Side-chain swaps in a nanobody against an oxidoreductase domain

The target is an oxidoreductase FAD/NAD(P)-binding domain-containing protein from Pentapetalae.

Target sequence: MKKHIGMIAGGTGITPMLQIIEAILKNPDDSTQVSLIYANVSPDDILLKQKLDVLAASHPNLKIFYTVDNPSKNWMGGTGYISKDMVVKGLPGPSDDSLILVCGPPGMMKHISGDKAKDRSQGELTGLLKELGFTEEMVYKF

Starting nanobody, numbered sequentially along its chain: EVQLVESGGGVVQPGGSLRLSCVASRISSSSRQMAWYRQTPGNQRDWLATILSEHIKIYADSVKGRFTVSRDNAKNTVYLQMNSLRPEDTALYYCRDENGRYWGQGTLVTVSS

Co-folded model of the target and the binder:
Amino acid sequence: MKKHIGMIAGGTGITPMLQIIEAILKNPDDSTQVSLIYANVSPDDILLKQKLDVLAASHPNLKIFYTVDNPSKNWMGGTGYISKDMVVKGLPGPSDDSLILVCGPPGMMKHISGDKAKDRSQGELTGLLKELGFTEEMVYKF
Amino acid sequence: EVQLVESGGGVVQPGGSLRLSCVASRISSSSRQMAWYRQTPGNQRDWLATILSEHIKIYADSVKGRFTVSRDNAKNTVYLQMNSLRPEDTALYYCRDENGRYWGQGTLVTVSS
């Protein structure tokens, strides 16, 4: 049983993540911890930010970290590409009890986990998550 | 040698239901990301659903609300319950062990009016 779900999303990649978040949060017996890193170009580009912030404020088992390439003056989240430090601090480490879900633009996918295979199946785990010690069984790519 | 054997396909009228089974051998399917795909003539295999854990199941938009993925760990079997079937659901249906990269041979579903 997975006790902690880590999520790495970019741009429209938030859509499958939100589906899973809502499924977990609507079940009061589900104590799964969810941690999300959501990357966008700028704060104005963050899709569904108001909804996500309301969900995180209402549910202690959901934590969200936003990072943007082009911060505004008052931006309080992270800046830049998703880094090893962000993953280590923001998501669960490699464990049989955790699962990392990844969905985003091709460049982010290559950087974080590697692309899906040409036949649209999962493909080889590469990139940042492999460097951090995750195995293919611990990672799912949308 | 790992084998995935799909079954449960057949001919059904629109609006009908079928349950597909995928029996795994030489792996424990409970520790694997198990998925269902389908393929229509002239097209690539399309992803339909993945069971990541007993609590985390994900679906393609085209089947959400109609299809349910599940598994029975005691039987080492993954299921796809298909309800409200439509003619466009006609395809070869495959299960896949995403971690081991194994495919089954497929089971044919025909939805005909």

Every structure and outcome here comes from computation, with nothing measured in an experiment.

1. Should L52M/I58K be considered a gain-of-binding mutant? Result: No, it is predicted to bind far worse than the template, meaning the best design so far, here the starting one. Both swaps lie in the binder's CDR2, where L52 rests against target L99 and Y140, and I58 against target I20, Y140 and F142. The mutant has no reliable pose. A positive charge may suit this largely nonpolar surface poorly, though the flexible methionine could share the blame.

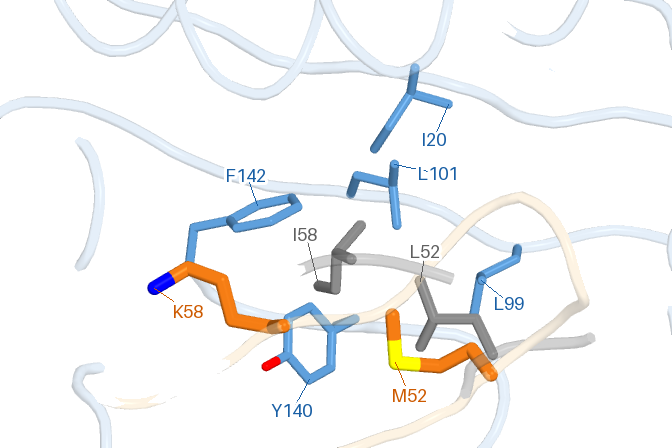
L52M/I58K near target I20, L99, L101, Y140 and F142, with old side chains in gray, new ones in orange and target residues in blue. Dashes in these pictures mark polar contacts in a single prediction; a bond that most other predictions lack is treated as absent in the text.

2. Does I56K/Y59L outperform the template in binding the target? Result: No, it is predicted to fall far short. In CDR2, binder I56 lies against target I5 and I20, while Y59 makes no lasting contact. The mutant cannot be placed on the target with confidence. The cost of putting a charge between two hydrocarbon side chains is a plausible cause, although losing Y59 might also disturb the nanobody itself.

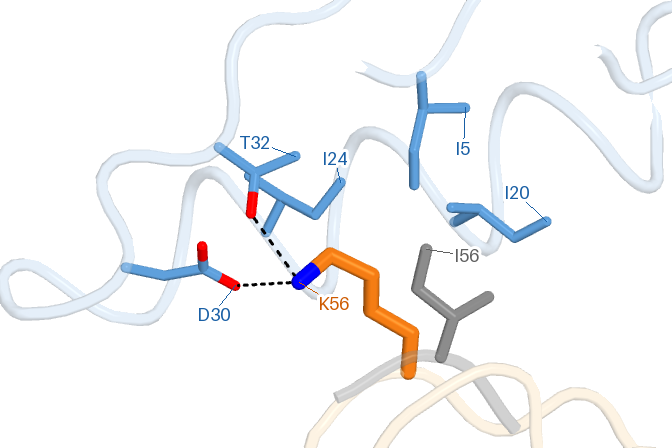
I56K with target I5, I20, I24, D30 and T32.

3. Is the interaction likely to be reinforced by H55R/R101K? Result: No, predicted binding is about the same, and the template stays. In CDR2, arginine keeps the contact H55 makes with target M1 and adds a salt bridge to target D30 and a hydrogen bond to T32. In CDR3, lysine gives up R101's salt bridge to target E136 and its hydrogen bond to the G123 backbone. Binder Q33 also loses its bond to the target E137 backbone, and binder Y37 leaves target S121. The gains and losses may simply cancel.

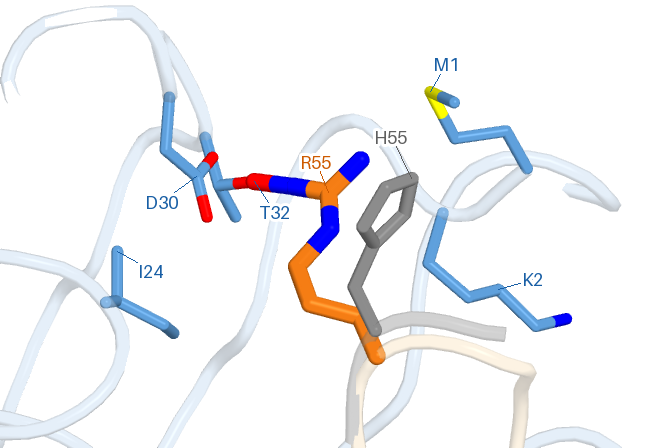
H55R with target M1, K2, I24, D30 and T32.

4. Does Q33K/I58D improve or worsen binding? Result: It improves predicted binding greatly, and this mutant becomes the template. In CDR1, Q33 hydrogen-bonds to the backbone of target E137 and V139; lysine reaches E136 as well, and its ammonium group is well suited to backbone carbonyls. In CDR2, aspartate gives up I58's contact with target I20 but stays against Y140 and F142, adding a hydrogen bond to Y140.

The pose shifts too. Binder W47 gains contact with target R120 and binder H55 with target A23, while binder I56 leaves target I5, and binder T50 and R96 lose their hydrogen bonds to target Y140 and S121. The new polar bonds may explain the gain, but neither swap can be credited alone.

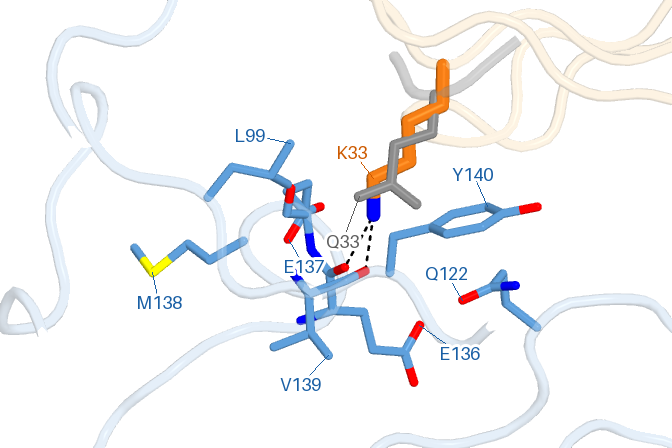
Q33K with target L99, Q122, E136, E137, M138, V139 and Y140.

5. Will the target be bound less tightly after L52I/R101K? Result: No, it is predicted to be bound more tightly, and both swaps join the template. In CDR2, isoleucine covers target L99 and Y140 just as leucine does. In CDR3, lysine preserves the salt bridge to target E136, which it fails to do in mutant 3. Elsewhere, binder Q44 now touches target D119, and binder H55 reaches target I24. The swapped residues keep the same partners, so their contacts do not explain the gain; a subtly better fit is one possibility.

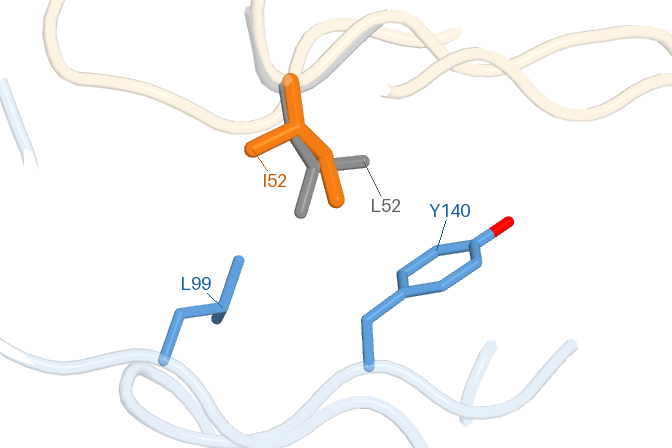
L52I with target L99 and Y140.

6. Should H55M/I56M count as a gain-of-binding mutant? Result: No, it suffers a large predicted loss. In the template's CDR2, H55 sits against the target helix at A23 and I24, whereas methionine meets Q19 instead. Binder M56 retains isoleucine's contacts with target I20 and L101 and adds F142. Losing the helix contacts may matter, as may the cost of ordering two flexible side chains.

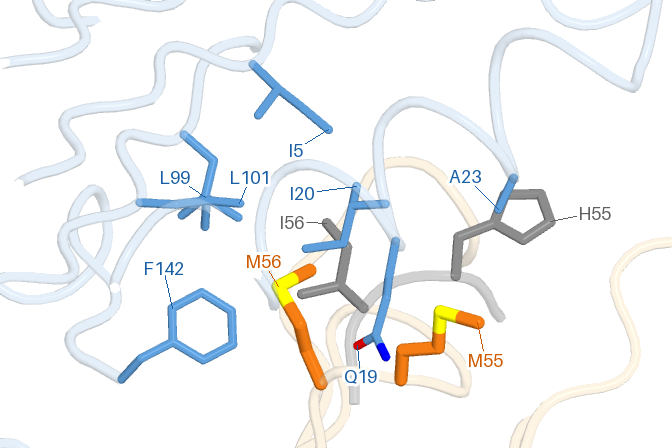
H55M/I56M with target I5, Q19, I20, A23, L99, L101 and F142.

7. Does D58G/N99D outperform the template? Result: No, its predicted binding is much weaker, and no dependable pose emerges. Glycine removes the CDR2 side chain that hydrogen-bonds to target Y140 and lies against Y140 and F142. In CDR3, binder N99 touches target E137, so aspartate would bring two negative charges together. Either swap could account for the loss.

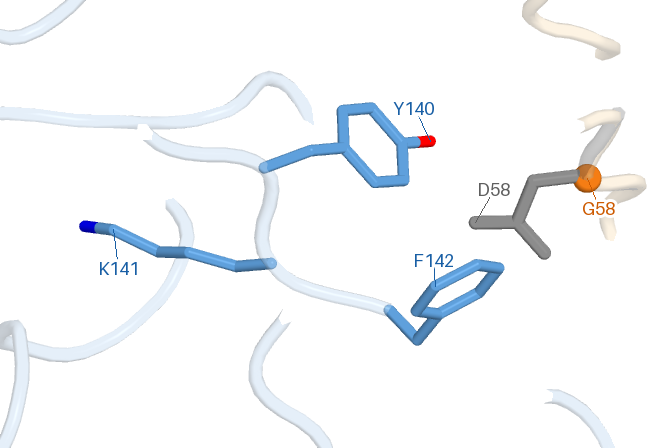
D58G, laid onto the template's pose, with target Y140, K141 and F142.

8. Is the interaction likely to be reinforced by T50N/R96Q? Result: No, it is predicted to be undermined. In CDR2, asparagine keeps T50's contact with target Y140 and adds a hydrogen bond to it. In CDR3, R96 only grazes target S121, and glutamine has no lasting partner. Binder E98 gains contact with target Q122, but binder K33 loses its bond to the target E137 backbone, and binder Y37 and Q44 leave target S121 and D119. The new hydrogen bond apparently cannot pay for these losses.

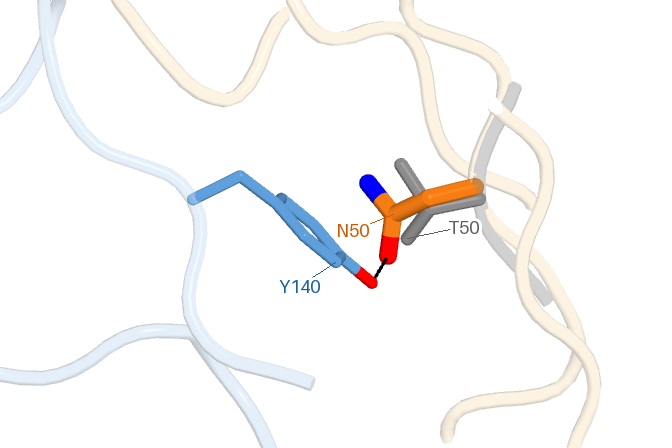
T50N with target Y140.

9. Does T50Y/I56E improve or worsen binding? Result: It worsens predicted binding sharply, leaving no trustworthy pose. Both positions are in CDR2. The small binder T50 sits against target Y140, where a tyrosine ring may not fit. Glutamate at binder position 56 would face target I20 and L101, which offer nothing to balance its charge. Crowding and charge burial are both plausible causes.

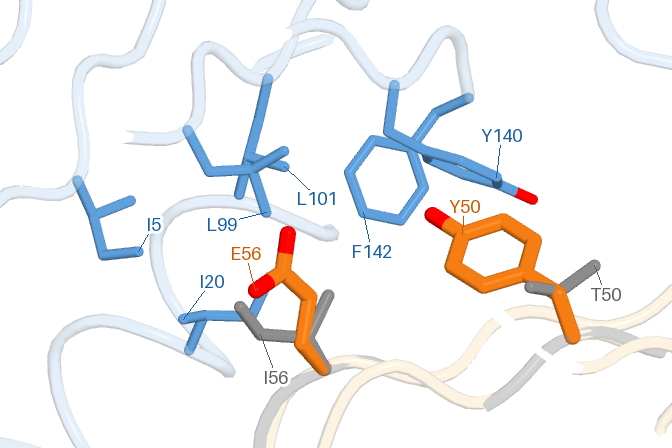
T50Y/I56E, laid onto the template's pose, with target I5, I20, L99, L101, Y140 and F142.

10. Will the target be bound less tightly after T50L/I56V? Result: Yes, much less tightly, according to the prediction. Both CDR2 swaps keep their partners: binder L50 touches target Y140, and binder V56 touches target I20 and L101, plus L99. Binder H55 even gains a hydrogen bond to target D30. The framework loses ground, however, as Y37 leaves target S121, Q44 leaves target D119, and W47 loses a backbone-to-backbone hydrogen bond with D119. Changing side-chain sizes in CDR2 may unseat the framework from this target loop.

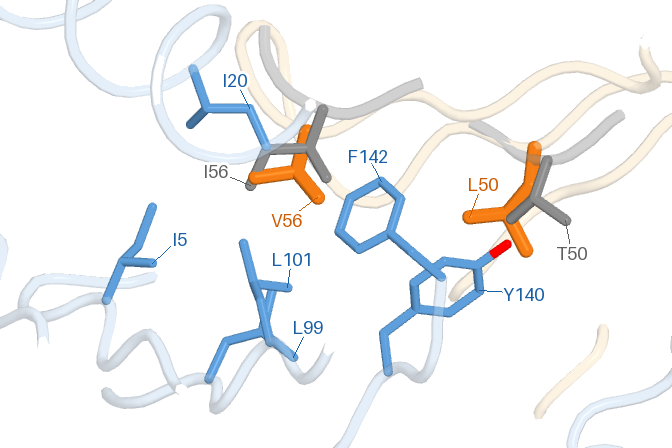
T50L/I56V with target I5, I20, L99, L101, Y140 and F142.

11. Should I52V/I56M be considered a gain-of-binding mutant? Result: No, predicted binding drops steeply. In CDR2, valine is one carbon smaller than I52 and keeps target Y140 but loses L99. Binder M56 spreads beyond target I20 and L101 to L99, Y140 and F142. As in mutant 6, a methionine here touches more residues in a design that fares worse, which suggests that wider contact need not mean a snugger fit.

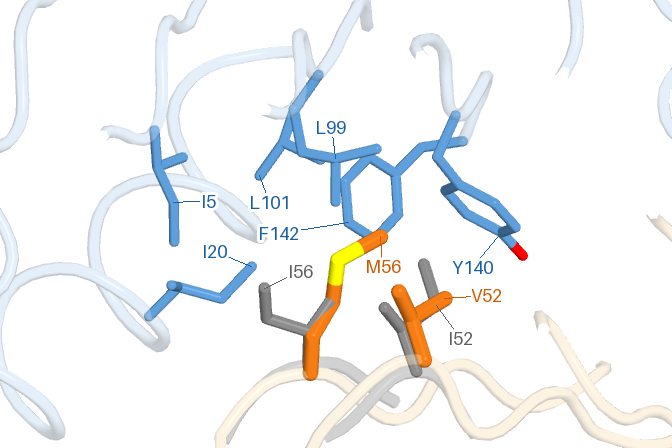
I52V/I56M with target I5, I20, L99, L101, Y140 and F142.

12. Does K33P/N99Y outperform the template? Result: No, it is predicted to underperform badly. Proline has no hydrogen-bond donor, and the CDR1 bonds from K33 to the backbone of target E136, E137 and V139 all disappear. In CDR3, tyrosine keeps N99's contact with target E137 and adds a bond to its backbone. Binder D46 gains a salt bridge to target R120, while binder I52 leaves target L99. Losing the lysine anchor seems the likeliest cause.

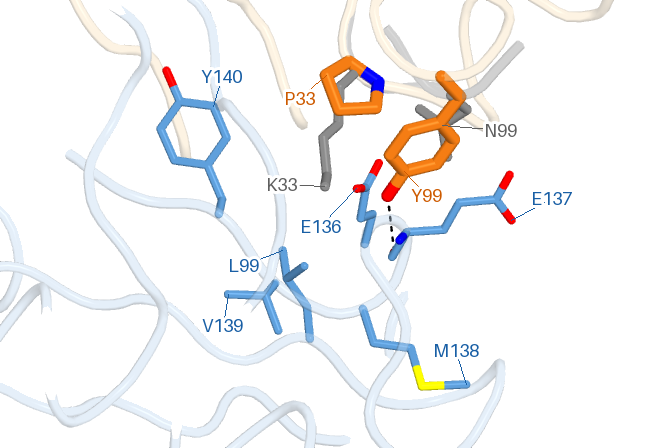
K33P/N99Y with target L99, E136, E137, M138, V139 and Y140.

13. Is the interaction likely to be reinforced by I56F/N99V? Result: No, it is predicted to be severely weakened. In CDR2, phenylalanine adds target I5 and L99 to the I20 and L101 that isoleucine touches. In CDR3, valine stays against target E137. Binder D46 gains a salt bridge to target R120, but binder K33 loses its bond to the target E137 backbone, and binder Q44 and H55 leave target D119 and A23. The bulky ring may push its neighbors out of place, or the valine may sit poorly beside a glutamate.

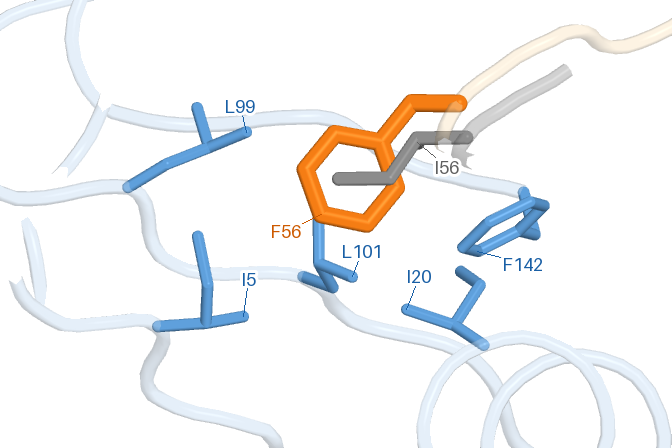
I56F with target I5, I20, L99, L101 and F142.

14. Does I56K/R96L improve or worsen binding? Result: It makes predicted binding far worse, and the mutant finds no convincing pose. The CDR3 swap replaces an arginine that only brushes target S121. The CDR2 swap replaces the isoleucine against target I20 and L101 with a charged side chain. Mutant 2 carries the same lysine with a different partner and fares similarly, which points toward position 56 without proving it responsible.

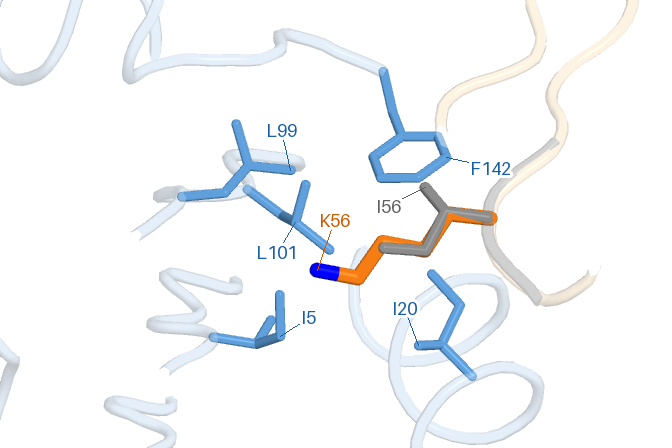
I56K, laid onto the template's pose, with target I5, I20, L99, L101 and F142.

15. Will the target be bound less tightly after H55N/N99P? Result: Yes, it is predicted to be bound less tightly. In CDR2, the smaller asparagine keeps H55's contact with target A23 but loses I24. In CDR3, proline touches target E136 as well as E137. Binder D46 gains a salt bridge to target R120, yet binder K101 loses its own to target E136, binder K33 loses its bond to the target E137 backbone, and binder Q44 leaves target D119. Proline's rigid backbone may reshape CDR3 enough to disturb both lysines.

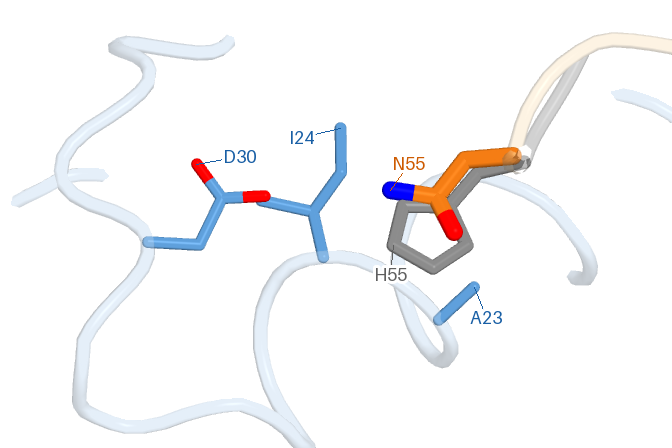
H55N with target A23, I24 and D30.

The best design overall is mutant 5, which carries Q33K/L52I/I58D/R101K. It has a confidently modelled interface and is predicted to bind far better than the starting nanobody.

Final sequence: EVQLVESGGGVVQPGGSLRLSCVASRISSSSRKMAWYRQTPGNQRDWLATIISEHIKDYADSVKGRFTVSRDNAKNTVYLQMNSLRPEDTALYYCRDENGKYWGQGTLVTVSS

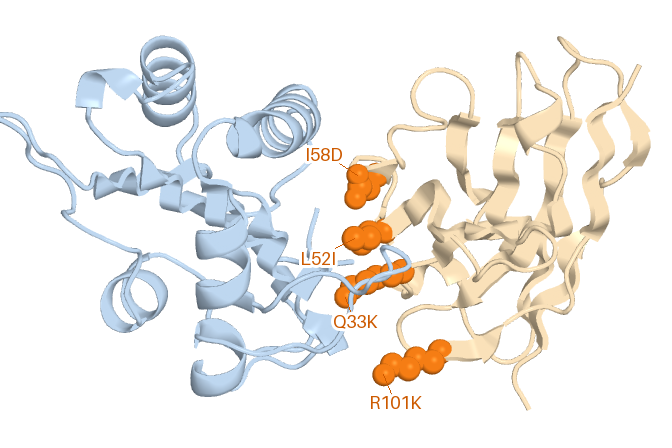
The whole final complex, with the target in pale blue, the binder in pale orange and the side chains that differ from the start as orange spheres.

What does this target want from a binder? Because the swaps come in pairs, preferences at single positions are inferences. The predictions favor positive side chains by the target's acidic helix, with binder K33 bonding to the backbone of target E136, E137 and V139, and binder K101 pairing with target E136. They also favor a closely fitted CDR2: isoleucine at 52 against target L99 and Y140, isoleucine at 56 against target I20 and L101, and histidine at 55 against target A23 and I24. Around target Y140, they favor a small threonine at binder position 50 and a hydrogen-bonding aspartate at 58. Binder N99 rests on target E137, and framework Y37, Q44 and W47 hold the target loop from D119 to S121.

The predictions argue most consistently against replacing binder I56, since every mutant that does so fares far worse, whether the new residue is charged, smaller, bulkier or more flexible. They also discourage larger side chains at binder position 50, lysine or glycine at 58, proline at 33, and any added contact that comes at the expense of the lysine anchors or the framework's hold on the loop.